# Side-chain replacements in a nanobody against a four-helix bundle protein

## Target and starting design

The target was a four-helix bundle protein from a Flavobacteriales bacterium, and the sequence used may represent one domain of it.

Target sequence: MPLHFDNVRKAVHAMLNDVVEQGFKHSLEFPNDSESAHKIIENANTSLTDIINFARKDNLMHNADVKQEAFRHTIKQAEKTSLKLLSEIQQMRRHQIMTKHKLKKSDLVTK

The binder was a 123-residue nanobody (VHH), numbered here sequentially rather than by an antibody convention.

Starting sequence: QVQLQESGGGLVQAGGSLRVSCAASGRSISNFIVAWFRQAPGKEREFLAAMSTRGDTAYGDSVRGRFTISRDYAKNSVDLQLDGLRPEDTAVYYCAAYDLNRPRSGGDLFAYWGQGTQVTVSS

A model of the two together, with the target as the first chain:
């Protein structure tokens, strides 16, 4: 199925904007961990800009088969990047939930 | 290129309710992550509630079960229903927005802020 630049741009935006939304959610739910969340948001936005710029250059290719393979590679890179960053957010979230749970139990025991 | 305007603040007695609205002009509010904050004199700005572009919500611990964020497409606004108000809720209430289509970097990610609406709760 042939890919056009607009399909690539929309797919890349969707994947990396999901990271940004999850990073904002973490930053707001856990203010003491907001700096870590903001770094992930920055990485997602930087990756978005870089990947779209490469796709824009790839769109200038004359050979249709080479362009199609470049577009597929770009989508795979965006997917890999988004899954990595989402995994980092989930790890940060699990840590924050566990830390908050431990503090609650410690308070109850000492009282 | 979006402008935010808060409204709905005022004076209310303890136990009362208010609805504050964050109306957007220029662009659809649904394109933004929108958050409500408040700030009382001498205190740090406090997160209250947020709504993602997909409608997911988040709430600050201090407003547990008392505040409800919602989106009003007809008014192009994100509203915060304030129930069970206490004198401690007295503050200027601000809305802020982040545009997913114009990403920012740095410490303050919310690029658009309203001027605030005063909520005063008397005993």

The site lay on the target's helices, where a nonpolar patch of Val20, Phe24, Leu28 and Ile41 was bordered by polar residues, including Asn17, Asp18, Glu21, Lys25, Glu29, His38 and Asn45. All structures and binding effects reported here were computed, and none were measured. Each trial was made from, and compared with, the best design up to that point, called the parent.

## Trial 1: Leu109Asp

The interface after Leu109Asp was predicted to be more stable. In CDR3, Leu109 had packed against target Phe24, His38 and Ile41, whereas Asp109 only grazed the first two. Binder Pro103 lost its contact with target Asn45, but binder Arg104 packed there instead and gained hydrogen bonds to target Asn17 and Asn45. The benefit may therefore have come from a resettled loop rather than from the aspartate's own contacts. The variant became the parent.

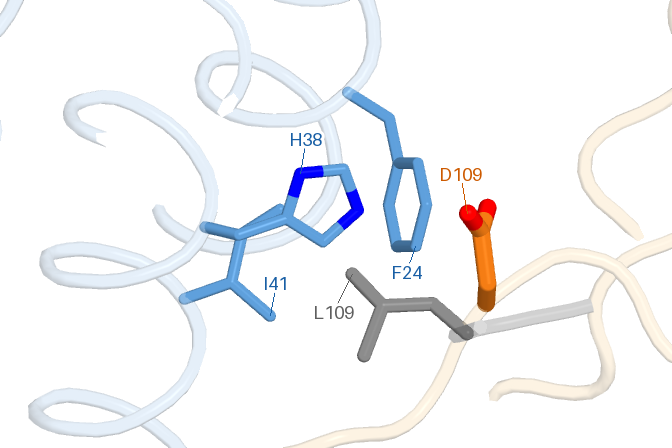
Leu109Asp near target Phe24, His38 and Ile41, with the old side chain gray, the new one orange and target residues blue. Dashes in these pictures mark polar contacts in a single prediction; the text counts only contacts that most of the models share.

## Trial 2: Arg54Trp, Ala58Ser and Leu100Val

The predicted effect of Arg54Trp, Ala58Ser and Leu100Val on binding was strongly unfavorable, and no reliable pose emerged. In CDR2, Arg54 had formed a salt bridge with target Asp18, and Ala58 had rested against target Lys25 and Glu29. Leu100, in CDR3, had covered target Asn17, Val20 and Glu21. Losing the charge pair or shortening the leucine could have mattered, but the effects were inseparable. The parent was kept.

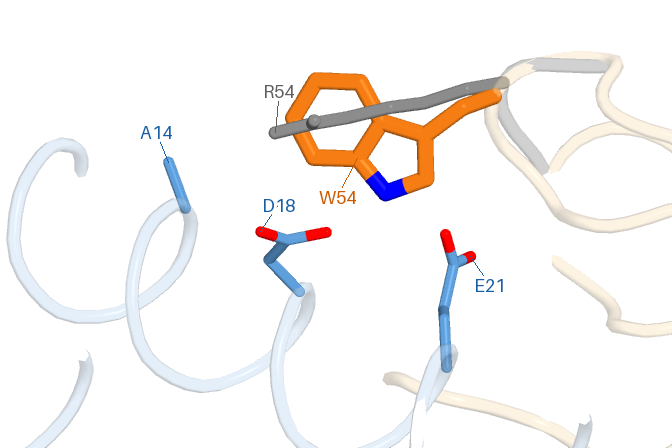
Arg54Trp laid onto the parent's pose, with target Ala14, Asp18 and Glu21.

## Trial 3: Ile33Tyr

Ile33Tyr seemed to enhance the predicted affinity. Ile33, in CDR1, had packed against target Glu21 and Phe24. Tyrosine kept both contacts and also reached Leu28, so its ring probably covered more of the nonpolar patch. Elsewhere, the backbone of binder Thr57 gained a hydrogen bond to target Lys25, and binder Asp108 gained packing and a hydrogen bond with target His38, although binder Tyr98 lost contact with target Val20. Tyr33 was carried forward alongside Asp109.

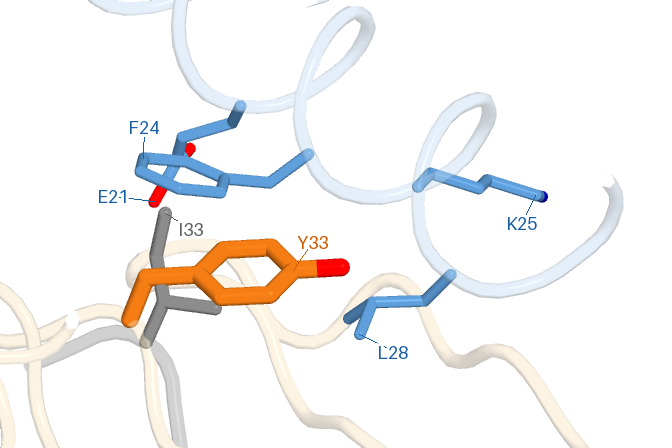
Ile33Tyr with target Glu21, Phe24, Lys25 and Leu28.

## Trial 4: Tyr33Ala, Tyr98Arg and Gly106Tyr

Tyr33Ala, Tyr98Arg and Gly106Tyr together were computed to be highly unfavorable for binding, leaving the nanobody without a dependable placement. Both original tyrosines had lain against target Phe24, and Tyr98, in CDR3, had also hydrogen-bonded to target Asn45. Gly106, in the same loop, had made no steady contact. Removing two rings from the patch was a plausible cause, though added bulk at 106 may have contributed. The parent stood.

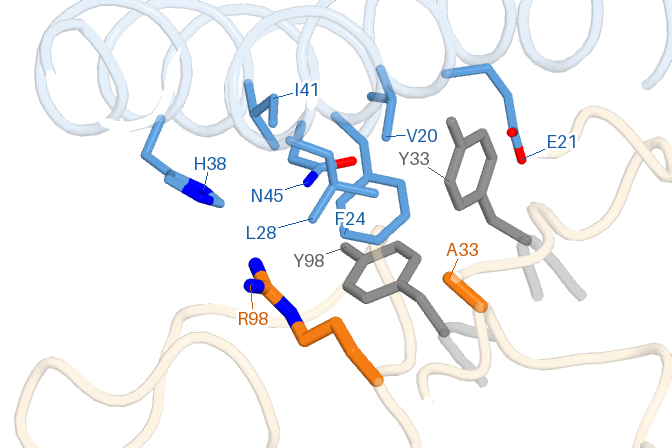
Tyr33Ala and Tyr98Arg with target Val20, Glu21, Phe24, Leu28, His38, Ile41 and Asn45.

## Trial 5: Arg54Tyr

The predicted change in binding for Arg54Tyr was negligible. The salt bridge to target Asp18 gave way to hydrogen bonds with target Asp18 and Gln22 and packing against Glu21, while binder Tyr98 regained target Val20. These contacts apparently offset the lost charge pair, suggesting that position 54 did not require a positive charge. The replacement was not adopted.

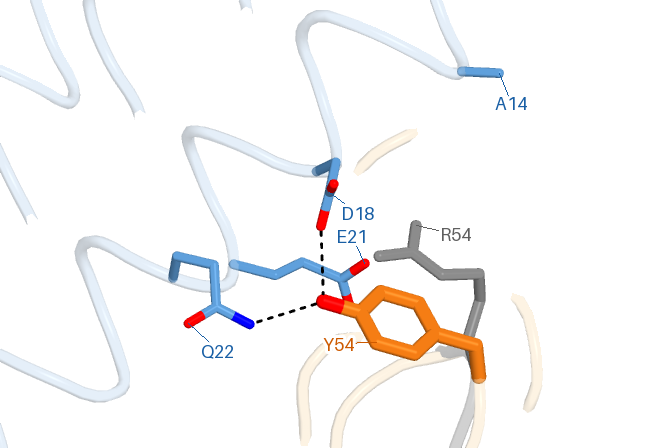
Arg54Tyr with target Ala14, Asp18, Glu21 and Gln22.

## Trial 6: Asp56Ser, Thr57Arg and Phe110Pro

After Asp56Ser, Thr57Arg and Phe110Pro, the modelled interface was far less stable, with no credible pose. CDR2 had held target Lys25 through a salt bridge from Asp56 and a backbone hydrogen bond from Thr57, while Phe110, in CDR3, had packed against target Phe24. The replacements removed an acid and added a positive charge near the lysine, and exchanged an aromatic ring for a backbone-constraining proline. Any of these could have been responsible, and the parent was retained.

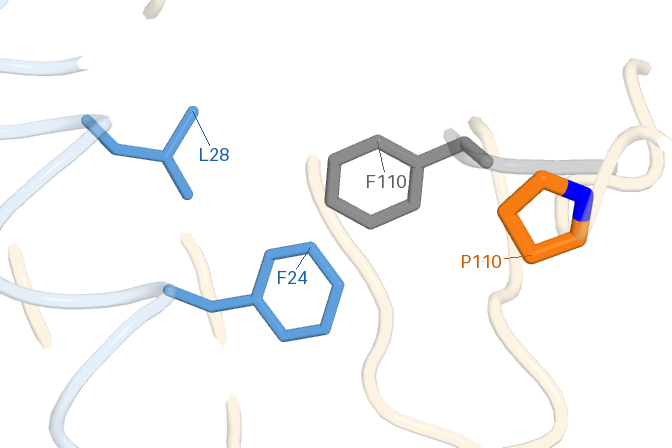
Phe110Pro superimposed on the parent's pose, with target Phe24 and Leu28.

## Trial 7: Tyr33Arg, Thr57Asp and Phe110Tyr

The computed effect of Tyr33Arg, Thr57Asp and Phe110Tyr was severely unfavorable, and the binder's position could not be established. Tyr33 and Phe110 had both contacted target Phe24, where a new charge and a hydroxyl may have been costly to bury. Thr57 had bonded to target Lys25 through its backbone, so the effect of aspartate there was unclear. None of the three was isolated or kept.

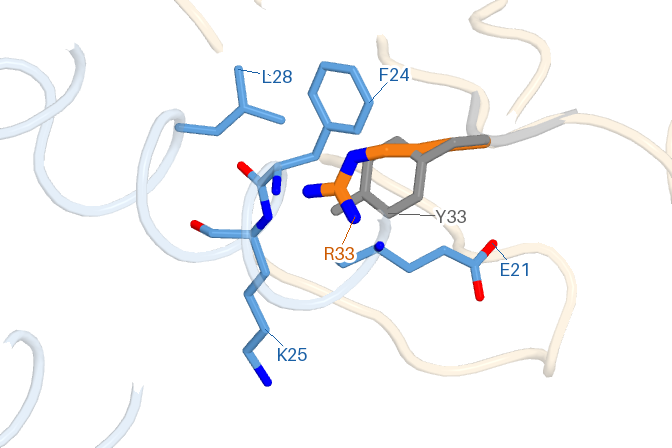
Tyr33Arg laid onto the parent's pose, with target Glu21, Phe24, Lys25 and Leu28.

## Trial 8: Asn101Thr

Asn101Thr appeared to diminish the predicted affinity sharply, yielding no trustworthy pose. Asn101, in CDR3, had made no steady contact with the target, so the contacts did not explain the result. An effect on loop shape was possible. The parent was unchanged.

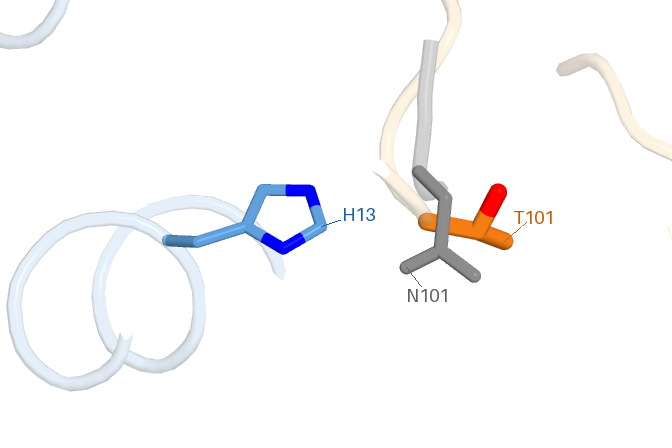
Asn101Thr near target His13.

## Trial 9: Tyr33Asn, Gly107Gln and Phe110Met

Tyr33Asn, Gly107Gln and Phe110Met were jointly predicted to be very unfavorable for binding, and the nanobody took a different pose. Of the tyrosine's three target partners, Asn33 kept only Phe24. In CDR3, Gly107 had brushed target Asn45, whereas Gln107 brushed Arg9 and His13. Met110 left target Phe24 to pack against His13, Leu16, Asn17, Val20, Ala44, Asn45 and Leu48, with a backbone hydrogen bond to Asn45. This broader contact evidently did not compensate for the original arrangement, and the variant was discarded.

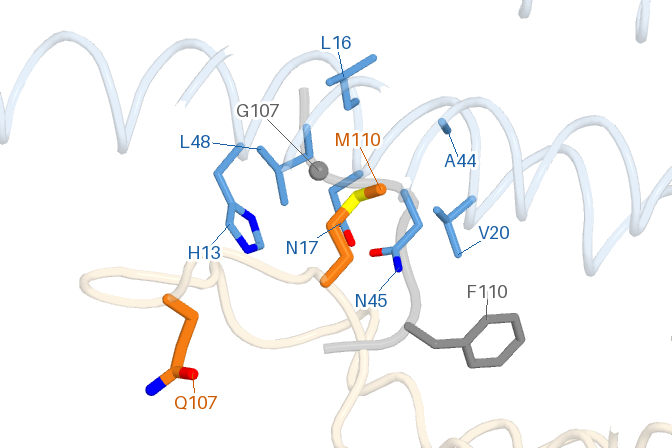
Phe110Met and Gly107Gln, with the parent laid onto the new pose, beside target His13, Leu16, Asn17, Val20, Ala44, Asn45 and Leu48.

## Trial 10: Ser52Gly, Arg54Gln and Tyr98Phe

The computed change in binding for Ser52Gly, Arg54Gln and Tyr98Phe was a large decrease, with no well-defined complex. Ser52, in CDR2, had packed against target Glu21, and Arg54 had paired with target Asp18. Phenylalanine at 98 preserved the ring that had met target Phe24 but lacked the hydroxyl for bonding to Asn45. Several modest losses may have accumulated. The parent was kept.

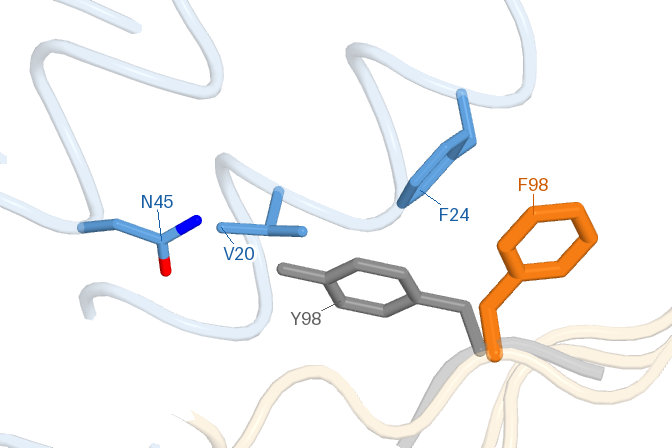
Tyr98Phe placed on the parent's pose, with target Val20, Phe24 and Asn45.

## Trial 11: Ala58Ser

The interface after Ala58Ser was predicted to be about as stable as before. Alanine had packed against target Lys25 and Glu29; serine hydrogen-bonded to both and still packed against Glu29. The hydroxyl suited these charged neighbors, but its bonds may merely have replaced bonds to water. The replacement was not adopted.

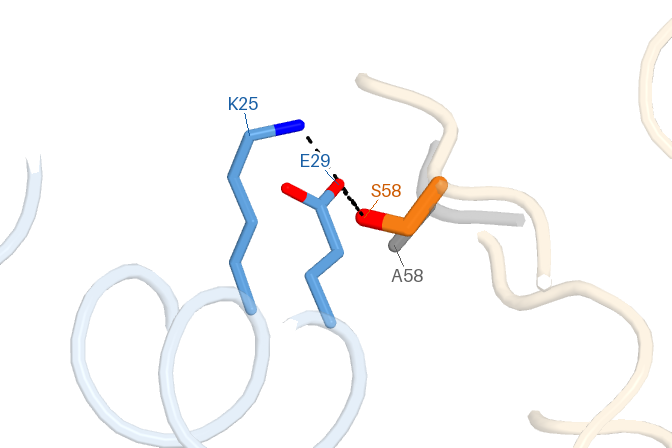
Ala58Ser with target Lys25 and Glu29.

## Trial 12: Tyr33Trp

The modelled effect of Tyr33Trp on binding was strongly unfavorable, and no reliable pose was found. Tyrosine had fitted against target Glu21, Phe24 and Leu28, a space in which the wider indole may have been too bulky. Aromatic character alone thus appeared insufficient, and Tyr33 remained.

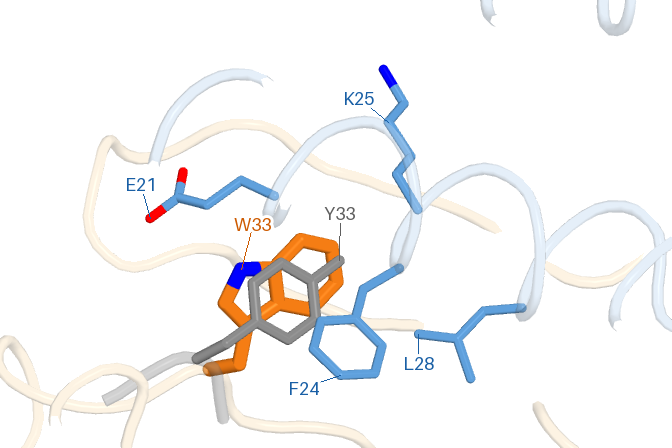
Tyr33Trp with target Glu21, Phe24, Lys25 and Leu28.

## Trial 13: Gly106Asp

Gly106Asp seemed to reduce the predicted affinity greatly. Neither residue contacted the target steadily, yet the pose shifted. Binder Asp108 lost its hydrogen bond to target His38, and binder Phe110 lost its packing against target Phe24. Glycine may have allowed a backbone conformation that positioned these neighbors, and it was retained.

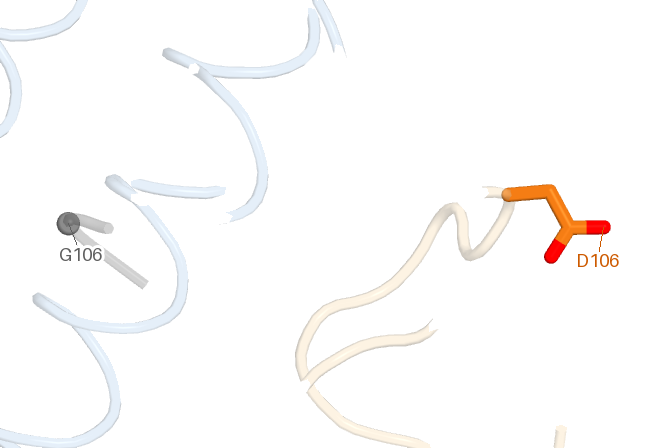
Gly106Asp with the parent laid onto the new pose, where no target residue was close enough to be drawn.

## Trial 14: Phe110Leu

Phe110Leu was computed to be highly unfavorable for binding. The pose changed, and Leu110 left target Phe24 for the same surface that Met110 had reached in trial 9, including Leu16, Val20 and Leu48. A replacement at 110 was therefore enough to reposition the binder. Since both aliphatic side chains were nonpolar, ring shape probably mattered beyond hydrophobicity. Phe110 was kept.

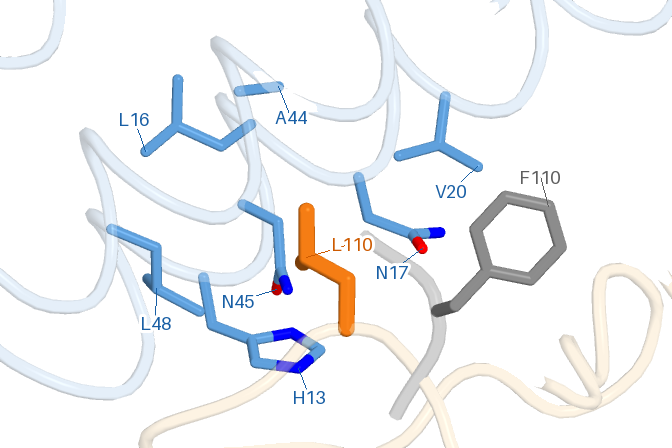
Phe110Leu, with the parent laid onto the new pose, beside target His13, Leu16, Asn17, Val20, Ala44, Asn45 and Leu48.

## Trial 15: Leu100His

The predicted change in binding for Leu100His was a steep decrease, with no convincing placement. Leu100 had packed against target Asn17, Val20 and Glu21 and made a backbone hydrogen bond to Asn17. A flat, polar imidazole was probably a poor substitute beside the valine. The parent stood.

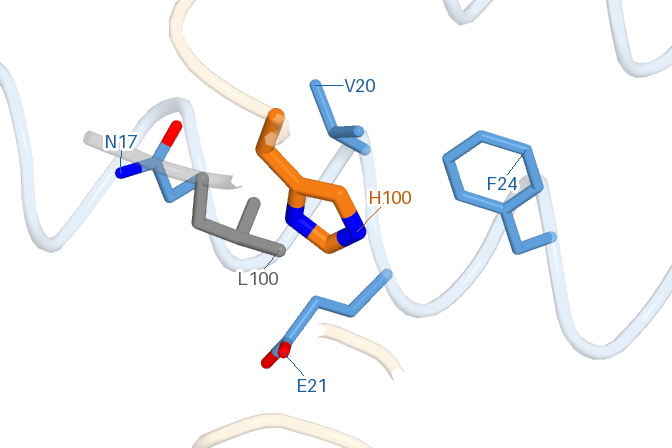
Leu100His laid onto the parent's pose, with target Asn17, Val20, Glu21 and Phe24.

## Trial 16: Leu100Val

The modelled interface after Leu100Val was much less stable. Valine still touched target Asn17 and Glu21 but lost Val20 and the backbone hydrogen bond. Binder Asp108 also disengaged from target His38, and binder Phe110 from target Phe24. Taken with the histidine result, this suggested that seating CDR3 required both the reach and the nonpolar character of leucine, which was retained.

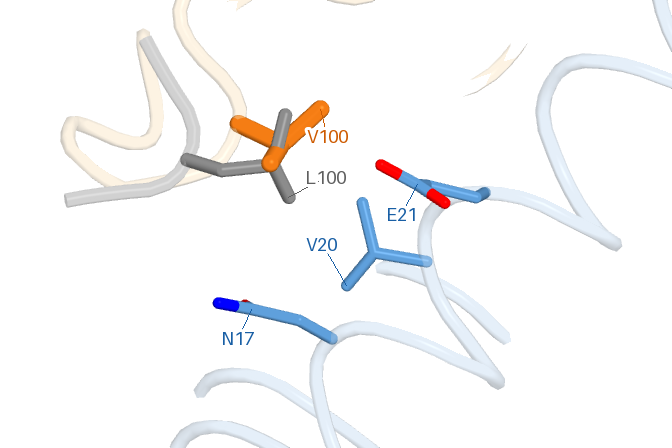
Leu100Val with target Asn17, Val20 and Glu21.

## Trial 17: Tyr33Lys, Tyr59Pro and Tyr98Gln

The predicted effect of Tyr33Lys, Tyr59Pro and Tyr98Gln was severely unfavorable, and no dependable pose resulted. As in trial 4, two rings that had packed against target Phe24 were removed together. Tyr59, in CDR2, had only grazed target Glu29, although proline could have distorted the backbone there. The causes could not be separated, and the parent was kept.

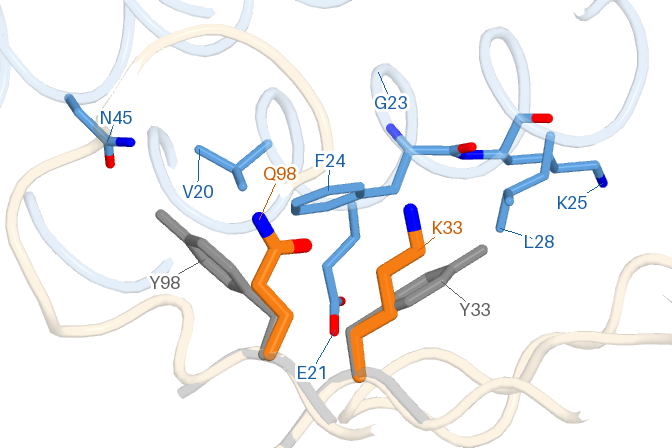
Tyr33Lys and Tyr98Gln laid onto the parent's pose, with target Val20, Glu21, Gly23, Phe24, Lys25, Leu28 and Asn45.

## Trial 18: Arg54Tyr, Ala58Ser and Asn101Thr

Arg54Tyr, Ala58Ser and Asn101Thr together appeared to enhance the predicted affinity. Tyr54 replaced the salt bridge to target Asp18 with a hydrogen bond and packed against Glu21, while Ser58 hydrogen-bonded to target Lys25 and Glu29. Thr101 lightly touched target His13, and binder Tyr98 regained target Val20. Individually, the first two replacements had been neutral and the third strongly unfavorable in the predictions. The gain thus belonged to the combination, and the contacts did not explain why threonine was now tolerated. All three were carried forward.

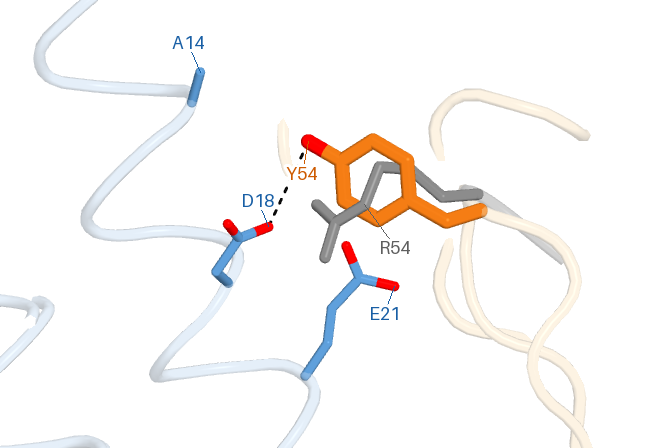
Arg54Tyr with target Ala14, Asp18 and Glu21.

## Final design

The best design came from trial 18 and carried Ile33Tyr, Arg54Tyr, Ala58Ser, Asn101Thr and Leu109Asp. It was predicted to bind far better than the starting nanobody, and its interface was modelled with confidence.

Final sequence: QVQLQESGGGLVQAGGSLRVSCAASGRSISNFYVAWFRQAPGKEREFLAAMSTYGDTSYGDSVRGRFTISRDYAKNSVDLQLDGLRPEDTAVYYCAAYDLTRPRSGGDDFAYWGQGTQVTVSS

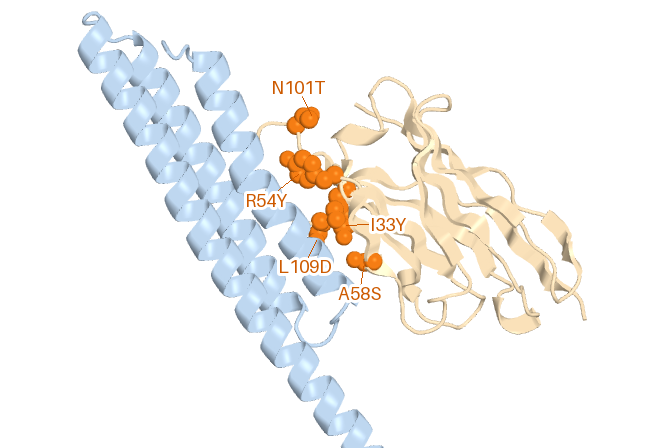
The final complex, with the target pale blue, the binder pale orange and side chains that differ from the start shown as orange spheres.

## What the target wants from a binder

The predictions favored close-fitting aromatic cover for the nonpolar patch. Binder Tyr33, Tyr98 and Phe110 all met target Phe24, and framework Phe37 and Phe47 joined Tyr33 against target Leu28. Single replacements supported tyrosine at 33, phenylalanine at 110 and leucine at 100, beside target Val20. The case for Tyr98 was less direct because it was changed only in combinations.

Around the patch, the favored design supplied mostly polar partners. Binder Thr53 and Tyr54 engaged target Glu21 and Asp18, while binder Asp56, Ser58 and the Thr57 backbone held target Lys25. Binder Arg104 bridged target Asn17 and Asn45, binder Asp108 met target His38, and framework Asp61 paired with target Lys100. Binder position 109 did better with aspartate than with leucine, despite making less contact.

The predictions argued against tryptophan at binder position 33, aliphatic side chains at 110, shorter or polar ones at 100, and the loss of glycine at 106. They favored Thr101 only in the company of Tyr54 and Ser58, so a replacement judged alone was not a sure guide to its effect in combination.